# Designing a nanobody against a bacterial ASCH domain

The target is a bacterial ASCH domain-containing protein: MMHKMGLHKEYVQAIKGGSKQIEIRLCDSKRKQIRRGDRIRFQSTASDKEQLDVTVTSLQVFKDFKSLYEAIPFKKMGCEGWSMEDMLEETYAIYSSEQEQLYGVLAIGIRYEGQDDRLEKIE

The starting binder is a nanobody of 115 residues: QVQLQESGGGLVQAGGSLRLSCAASGSDFIIRRMTWYRQAPGKQREWVATMPENGDIYYASSVEGRFTLSRDNAKNTVYLQMNSLKPEDTAVYYCNLQLRRGSYWGQGTQVTVSS

Co-folded model of the target and the binder:
């Protein structure tokens, strides 16, 4: 199944290079449909012609962003060197605490498929 | 400095459609999140829809499937397409713009849905 989402252009090269392996979203009804082995098509927010396809390798739900950031190294999210304070400030500029409480948070493992078409087996 | 101008409100019969606009103007700003709220008389302000900078879109359950949020980056404008309108959707609709520091509100646009 192919899912479509937006992506900030700053993360495109990190995903292609393999350093960003985790994408984070609110766990709303649309994200709850994502399953391991599905594909995601990211559309760059800077250009409607720039697209990036990845394979979903893992899914993990958290109650809040802080719990996620305590469990997953920031470098896997393309945020190497960031403090917890930086992560939370940037996160809450994007998402409200009310949405976090309403939906929870989803960590999506991703792998760029530009070279190989290998999918992780479903557990 | 950022200024918001909301438009597109009005009177519509139940089952009808309206398209609200929120145009942002100003210099050198980065929008982190755009949100529509609504407030009916005598009620608390209710969250309607949010578009964070990553382009995702989130809706309140009361409007999901009927309302569509979209953005025109060239015009710095966010749209709320409201279909299958119900009398319960009657409210003043507010656009909120979140920057890295501070948020900005429009003055609101009235939407009235008659039965």
């Amino acid at each position: 199944m192919m899912h479509k989402m937006g992506l900030h252009k700053e993360y495109v090269q990190a995903i292609k290079g393999g350093s960003k392996q985790i994408e984070i979203r609110l766990c709303d009804s649309k994200r709850k449909q994502i399953r391991r082995g599905d594909r995601i098509r990211f559309q760059s927010t800077a250009s409607d012609k720039e697209q990036l396809d990845v394979t979903v390798t893992s899914l993990q739900v958290f109650k809040d962003f802080k719990s996620l950031y305590e469990a997953i190294p920031f470098k896997k999210m393309g945020c190497e060197g960031w403090s917890m304070e930086d992560m939370l400030e940037e996160t809450y500029a994007i998402y409200s605490s009310e949405q976090e409480q309403l939906y929870g948070v989803l960590a999506i493992g991703i792998r760029y498929e530009g070279q190989d078409d290998r999918l992780e087996k479903i557990e | 400095q950022v200024q918001l101008q909301e438009s597109g409100g009005g009177l519509v019969q139940a089952g009808g459609s309206l398209r609200l606009s929120c145009a942002a103007s100003g210099s050198d700003f980065i929008i982190r999140r755009m949100t529509w709220y609504r407030q009916a008389p005598g009620k608390q302000r209710e969250w309607v829809a949010t578009m964070p900078e990553n382009g995702d879109i989130y809706y309140a359950s009361s409007v999901e499937g009927r309302f569509t949020l979209s953005r025109d980056n060239a015009k710095n404008t966010v749209y709320l397409q409201m279909n299958s309108l119900k009398p319960e959707d009657t409210a003043v609709y507010y656009c909120n713009l979140q920057l890295r520091r501070g948020s900005y509100w429009g003055q609101g646009t009235q939407v009235t849905v008659s039965s």

Numbering runs sequentially along each chain, with no antibody scheme. The nanobody's CDR1 loop meets a target helix carrying E90, A93 and I94, while CDR2 reaches across to the target's L7, R25 and R31. None of these binders has been made or tested, so every structure and outcome is computed.

Each round makes substitutions in the nanobody and compares the result with the baseline, the best design so far.

## CDR2 and the neighboring arginines

Are I to N at position 57, Y to L at position 59 and R to E at position 100 together beneficial, detrimental or neutral? Strongly detrimental, by prediction, with no reliable pose. Binder I57 and R100 only graze the target, and Y59 bonds to target Y103 through its backbone. A negative charge near target E90 may be unwelcome, but these contacts hardly explain so large a loss.

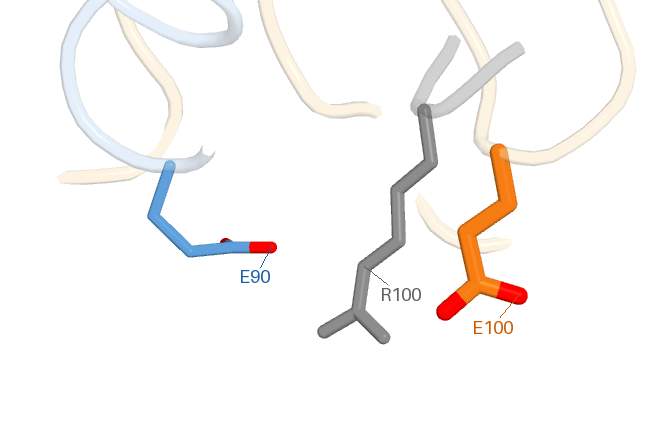
R to E at position 100 beside target E90, with the old side chain gray, the new one orange and target residues blue. Throughout, dashed lines are the polar contacts of just the one model drawn; the description keeps to bonds found in a majority of the models.

With R to L at position 32, Y to W at position 58 and R to S at position 100, is binding increased, decreased or unchanged? Computed binding is greatly decreased, and the pose is uncertain. Leucine cannot replace binder R32's salt bridge to target E90, and tryptophan lacks the hydroxyl suited to Y58's hydrogen bond with the backbone of target L26.

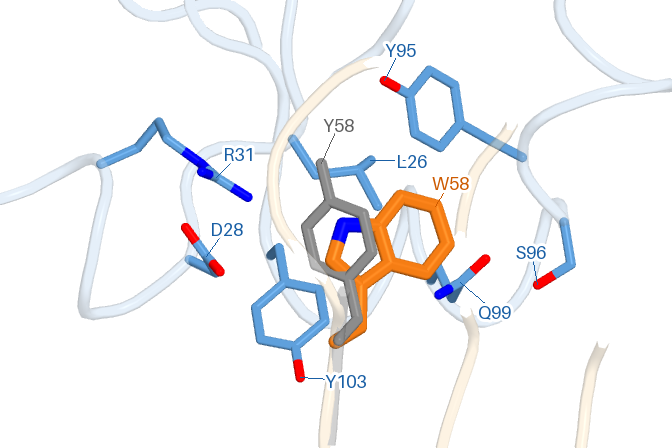
Y to W at position 58, laid onto the baseline pose, near target L26, D28 and Y95.

Do R to N at position 32, R to Y at position 33 and N to G at position 54 bring stronger binding? No, predicted binding weakens sharply, and no dependable complex emerges. Besides R32's salt bridge, this puts at risk R33's hydrogen bonds to the backbone of target Y92 and Y95, and N54's bond to target Y95.

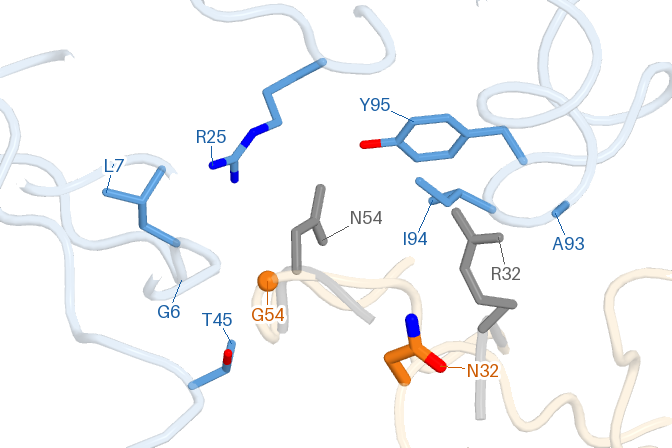
N to G at position 54 and R to N at position 32, laid onto the baseline pose, near target L7, A93 and Y95.

Which way do E to L at position 53 and N to H at position 54 shift affinity? Steeply downward, the prediction says, without a settled pose. In the baseline, binder E53 rests on target I94 and N54 bonds to target L7 and Y95. Leucine looks a reasonable partner for I94, so the contacts leave this loss unexplained.

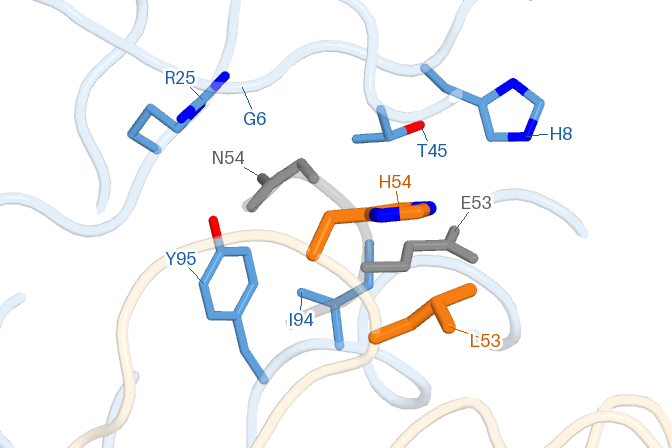
N to H at position 54 and E to L at position 53, near target H8, I94 and Y95.

What label fits R to H at position 32, D to E at position 56 and Y to S at position 58? Highly detrimental, as modelled, with no trustworthy placement. Glutamate keeps the charge that binder D56 offers target R25 and R31 but changes its reach. Serine gives up a ring lying against target L26, D28 and Y95, and histidine is a poor substitute in R32's salt bridge. Any of these could contribute.

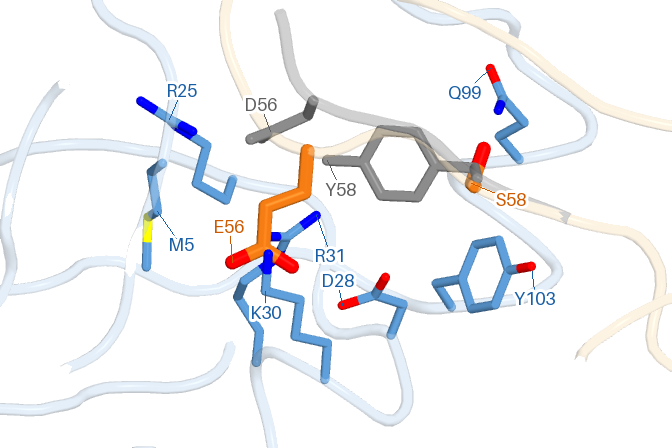
Y to S at position 58 and D to E at position 56, laid onto the baseline pose, near target R25, D28 and R31.

How would you classify binding after R to M at position 33 and G to L at position 55? Predicted binding is much decreased, and the pose is unresolved. Methionine's side chain cannot donate R33's hydrogen bonds to the target backbone, and leucine adds bulk where G55 just brushes target T45. The baseline is still the starting nanobody.

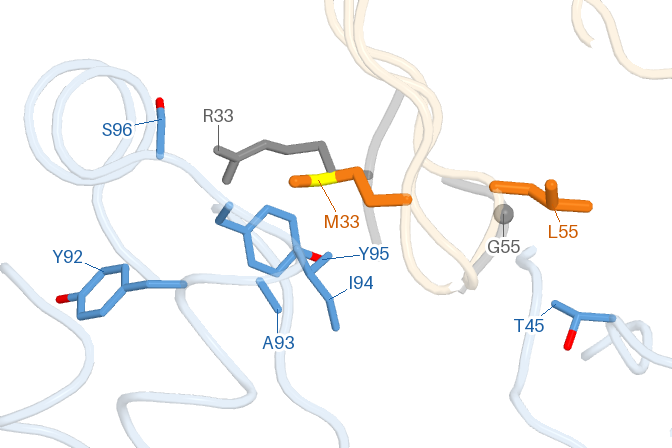
R to M at position 33 and G to L at position 55, near target T45, Y92 and Y95.

## The helix face from E89 to I94

Do R to Y at position 32, E to M at position 53 and I to E at position 57 strengthen binding? Yes, predicted binding is far stronger, and all three enter the baseline. Binder Y32 trades the salt bridge for a hydrogen bond to target E90 and lies against E90, A93 and I94. M53 keeps the contact with target I94 and adds H8, while E57 only skims target D28.

Binder R33 also gains a bond to the backbone of target A93, and Y58 reaches target Y103 as Y59 loses its bond there. Better coverage of the helix's nonpolar surface plausibly drives the gain, though no single substitution can claim it.

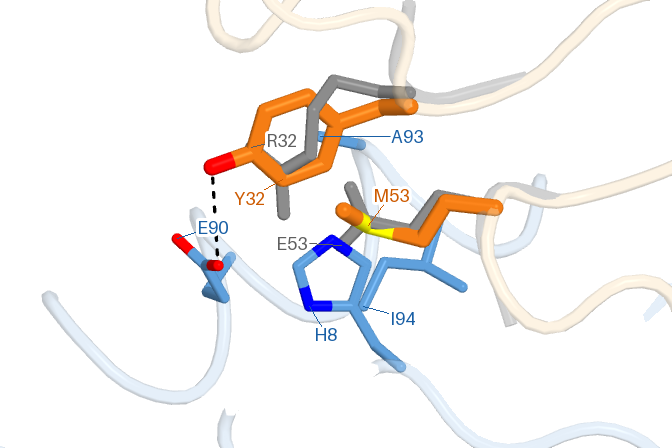
R to Y at position 32 and E to M at position 53, with target H8, E90, A93 and I94.

Where does affinity move with Y to R at position 32 and R to W at position 100? Far downward, by computation, with no credible pose. The tyrosine ring leaves the helix, and tryptophan cannot form the salt bridges that binder R100 makes to target E89 and E90 in this baseline.

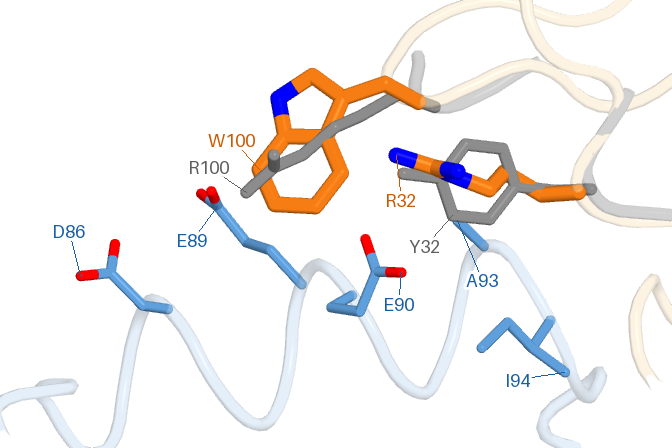
Y to R at position 32 and R to W at position 100, near target E89, E90 and I94.

Are Y to R at position 32 and M to E at position 53 helpful, harmful or neutral? Very harmful to predicted binding. Binder R32 regains its salt bridge to target E90 and E53 hydrogen-bonds to target H8, but neither packs against I94. Since E57 remains, the earlier gain appears to depend on Y32, M53 or both, and the new polar bonds do not make up for them.

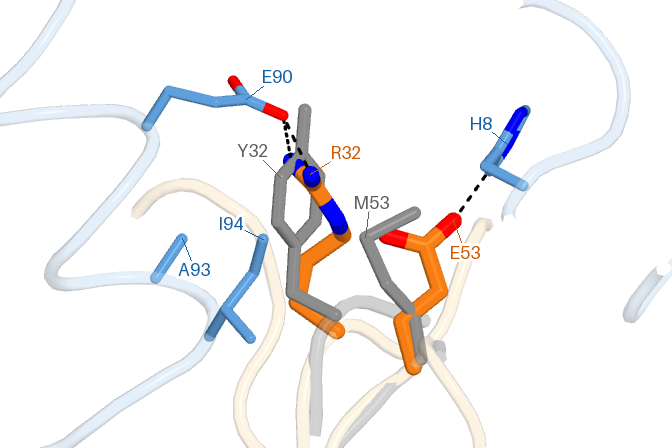
Y to R at position 32 and M to E at position 53, with target H8, E90, A93 and I94.

Does binding rise, fall or hold with Y to L at position 32 and R to N at position 101? It is expected to fall a long way, and the pose is doubtful. Leucine is nonpolar but cannot reproduce Y32's hydrogen bond to target E90. Asparagine also removes the charge behind R101's salt bridge to target E89.

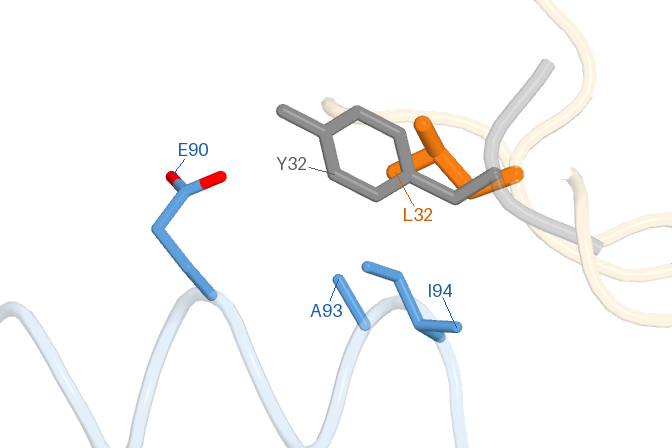
Y to L at position 32, beside target E90, A93 and I94.

## The surface around H8, R25 and D28

Do P to N at position 52 and N to H at position 54 give stronger binding than the baseline? Yes, modelled binding improves, and both are carried forward. Binder N52 still touches target I94 but no longer Y95. H54 gives up a bond to target Y95, settles against L7, Y11 and R25, and hydrogen-bonds to the backbone of H8. Binder Y58 swaps a bond to target R31 for one to D28, and T50 leaves target Q99.

The same histidine was part of a large predicted loss in round four, so its effect seems to depend on the surrounding residues.

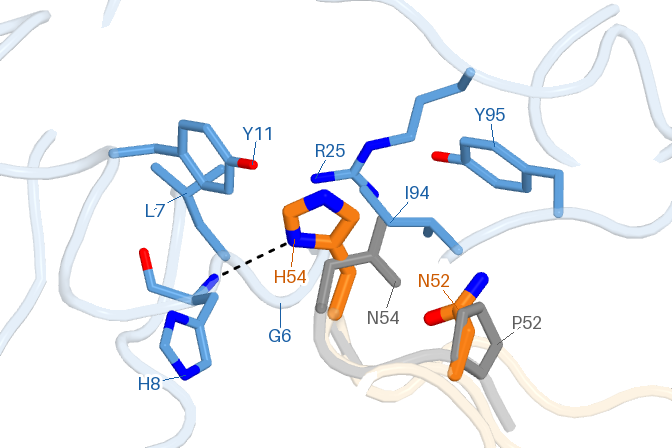
N to H at position 54 and P to N at position 52, near target L7, H8, Y11, R25 and I94.

In which direction do Y to R at position 32, M to E at position 53 and H to N at position 54 push affinity? Sharply downward, as predicted. Binder R32 pairs with target E90 but misses I94, and E53 loses target H8. N54 keeps target R25 and bonds to the backbone of G6, but leaves L7, H8 and Y11. Restoring R32 and E53 together again accompanies a large loss.

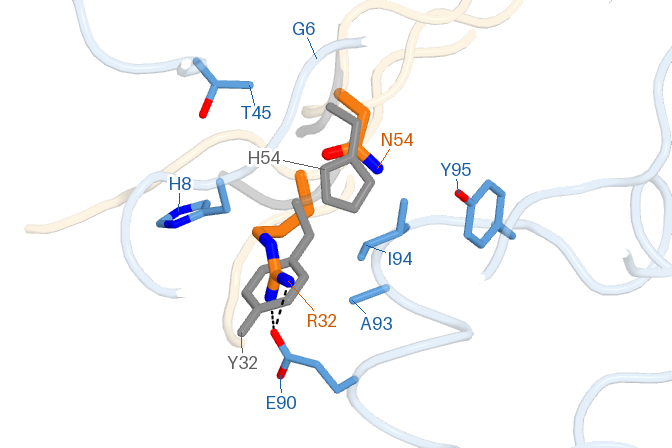
H to N at position 54 and Y to R at position 32, near target G6, H8, E90 and I94.

Which label suits M to L at position 53, H to N at position 54 and Q to R at position 98? About neutral, by prediction, so the baseline stays. Binder L53 covers target H8 and I94 as methionine does, and R98 rests on target A93 as glutamine does. N54 loses target Y11 but keeps L7, R25 and the H8 backbone bond. Histidine therefore looks dispensable here, and cannot take sole credit for round eleven.

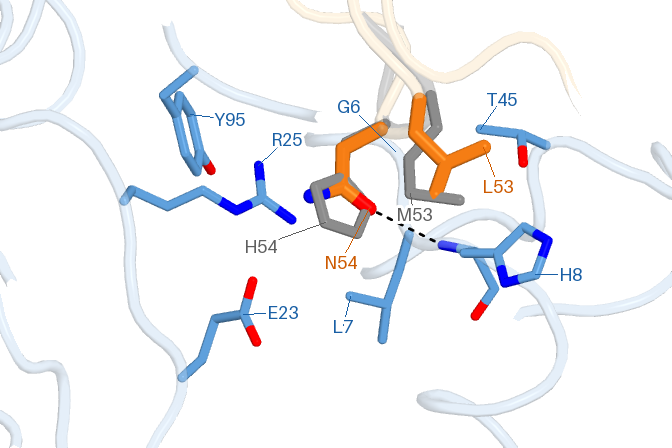
H to N at position 54 and M to L at position 53, near target L7, H8 and R25.

Is binding increased, decreased or unchanged by M to L at position 53, G to N at position 55 and Y to N at position 58? Computed binding is roughly unchanged, and the baseline is kept. Binder L53 again covers target H8 and I94, and N55 scarcely meets target T45. N58 loses the packing on target L26 but hydrogen-bonds to D28 and Q99 and still touches Y103. Those polar bonds may offset the missing ring.

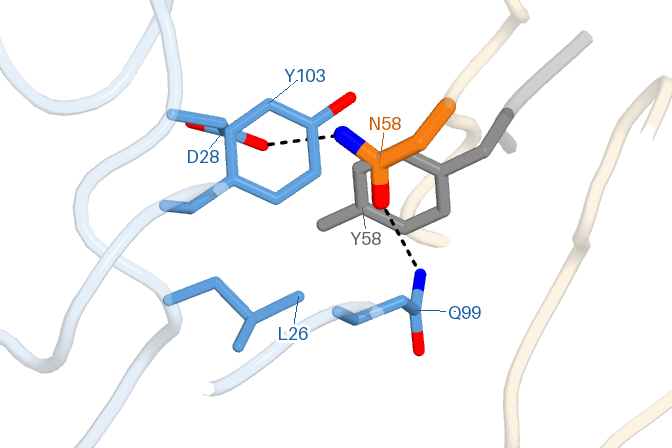
Y to N at position 58, with target L26, D28, Q99 and Y103.

## The Y92 backbone and the R25–R31 pair

Do R to Y at position 33, Q to K at position 98 and R to K at position 100 tighten binding? No, predicted binding is far weaker, with no convincing pose. Binder R33 bonds to the backbone of target Y92, A93 and Y95, a network that one tyrosine hydroxyl cannot match. That seems the likeliest cause, although the lysines also alter contacts with target A93 and E90.

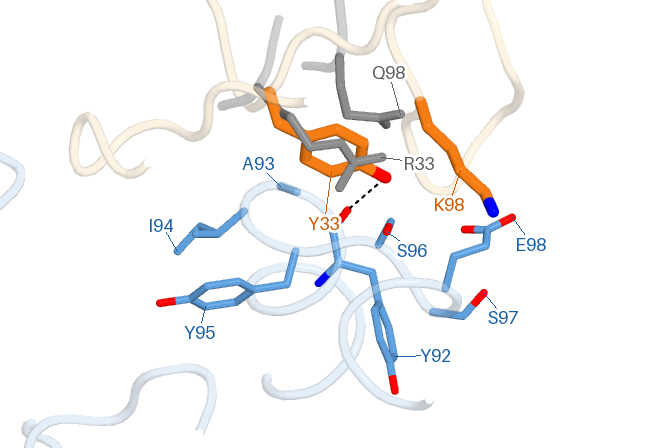
R to Y at position 33 and Q to K at position 98, near target Y92, A93 and Y95.

Which way does affinity go with I to T at position 30, N to V at position 52 and D to I at position 56? It is expected to drop steeply, and the placement is unreliable. Binder I30 only grazes target H8 and E10, and N52 leans on target I94. Isoleucine cannot form D56's salt bridges to target R25 and R31, which is a plausible but unisolated cause.

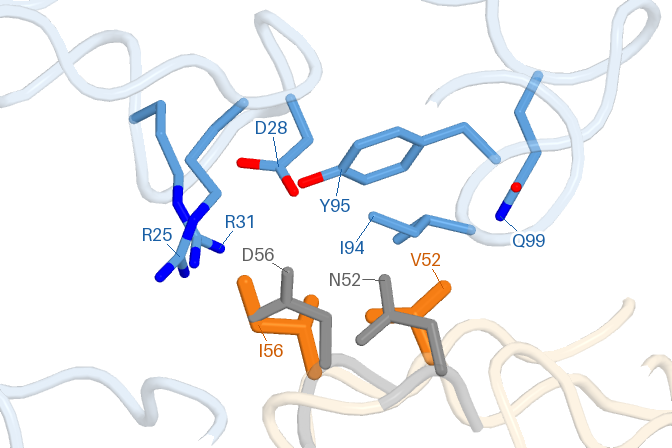
D to I at position 56 and N to V at position 52, laid onto the baseline pose, near target R25, R31 and I94.

## The whole interface

The best design comes from round eleven and carries Y32, N52, M53, H54 and E57: QVQLQESGGGLVQAGGSLRLSCAASGSDFIIYRMTWYRQAPGKQREWVATMNMHGDEYYASSVEGRFTLSRDNAKNTVYLQMNSLKPEDTAVYYCNLQLRRGSYWGQGTQVTVSS

It is predicted to bind far better than the start, with a confidently modelled interface.

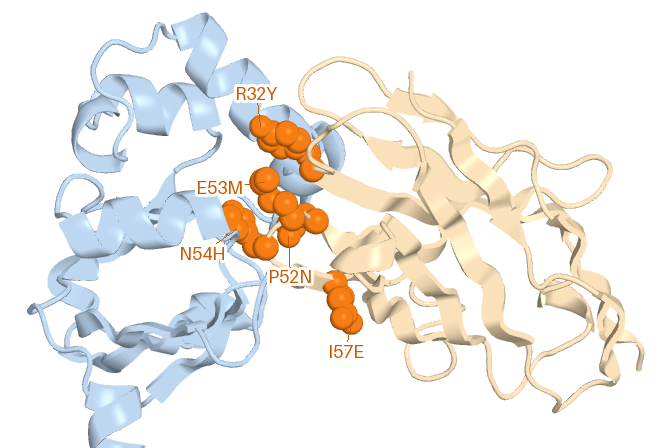
The final complex, with the target pale blue, the binder pale orange and side chains that differ from the start as orange spheres.

Against this target, the predictions favor a binder that covers I94 while keeping its polar partners. Tyrosine at binder position 32 both packs on the helix and bonds to target E90, and methionine or leucine at 53 spans target H8 and I94. Alongside N52, histidine or asparagine at 54 can bond to the target's H8 backbone. Position 58 accepts tyrosine or asparagine, each bonding to target D28.

They also favor keeping R33 for the target backbone at Y92, A93 and Y95, D56 for target R25 and R31, and R100 and R101 for target E90 and E89. Every variant replacing one of these four fares far worse, though always with other substitutions present. The predictions argue against those replacements, against leucine at 32, and against returning to arginine at 32 with glutamate at 53.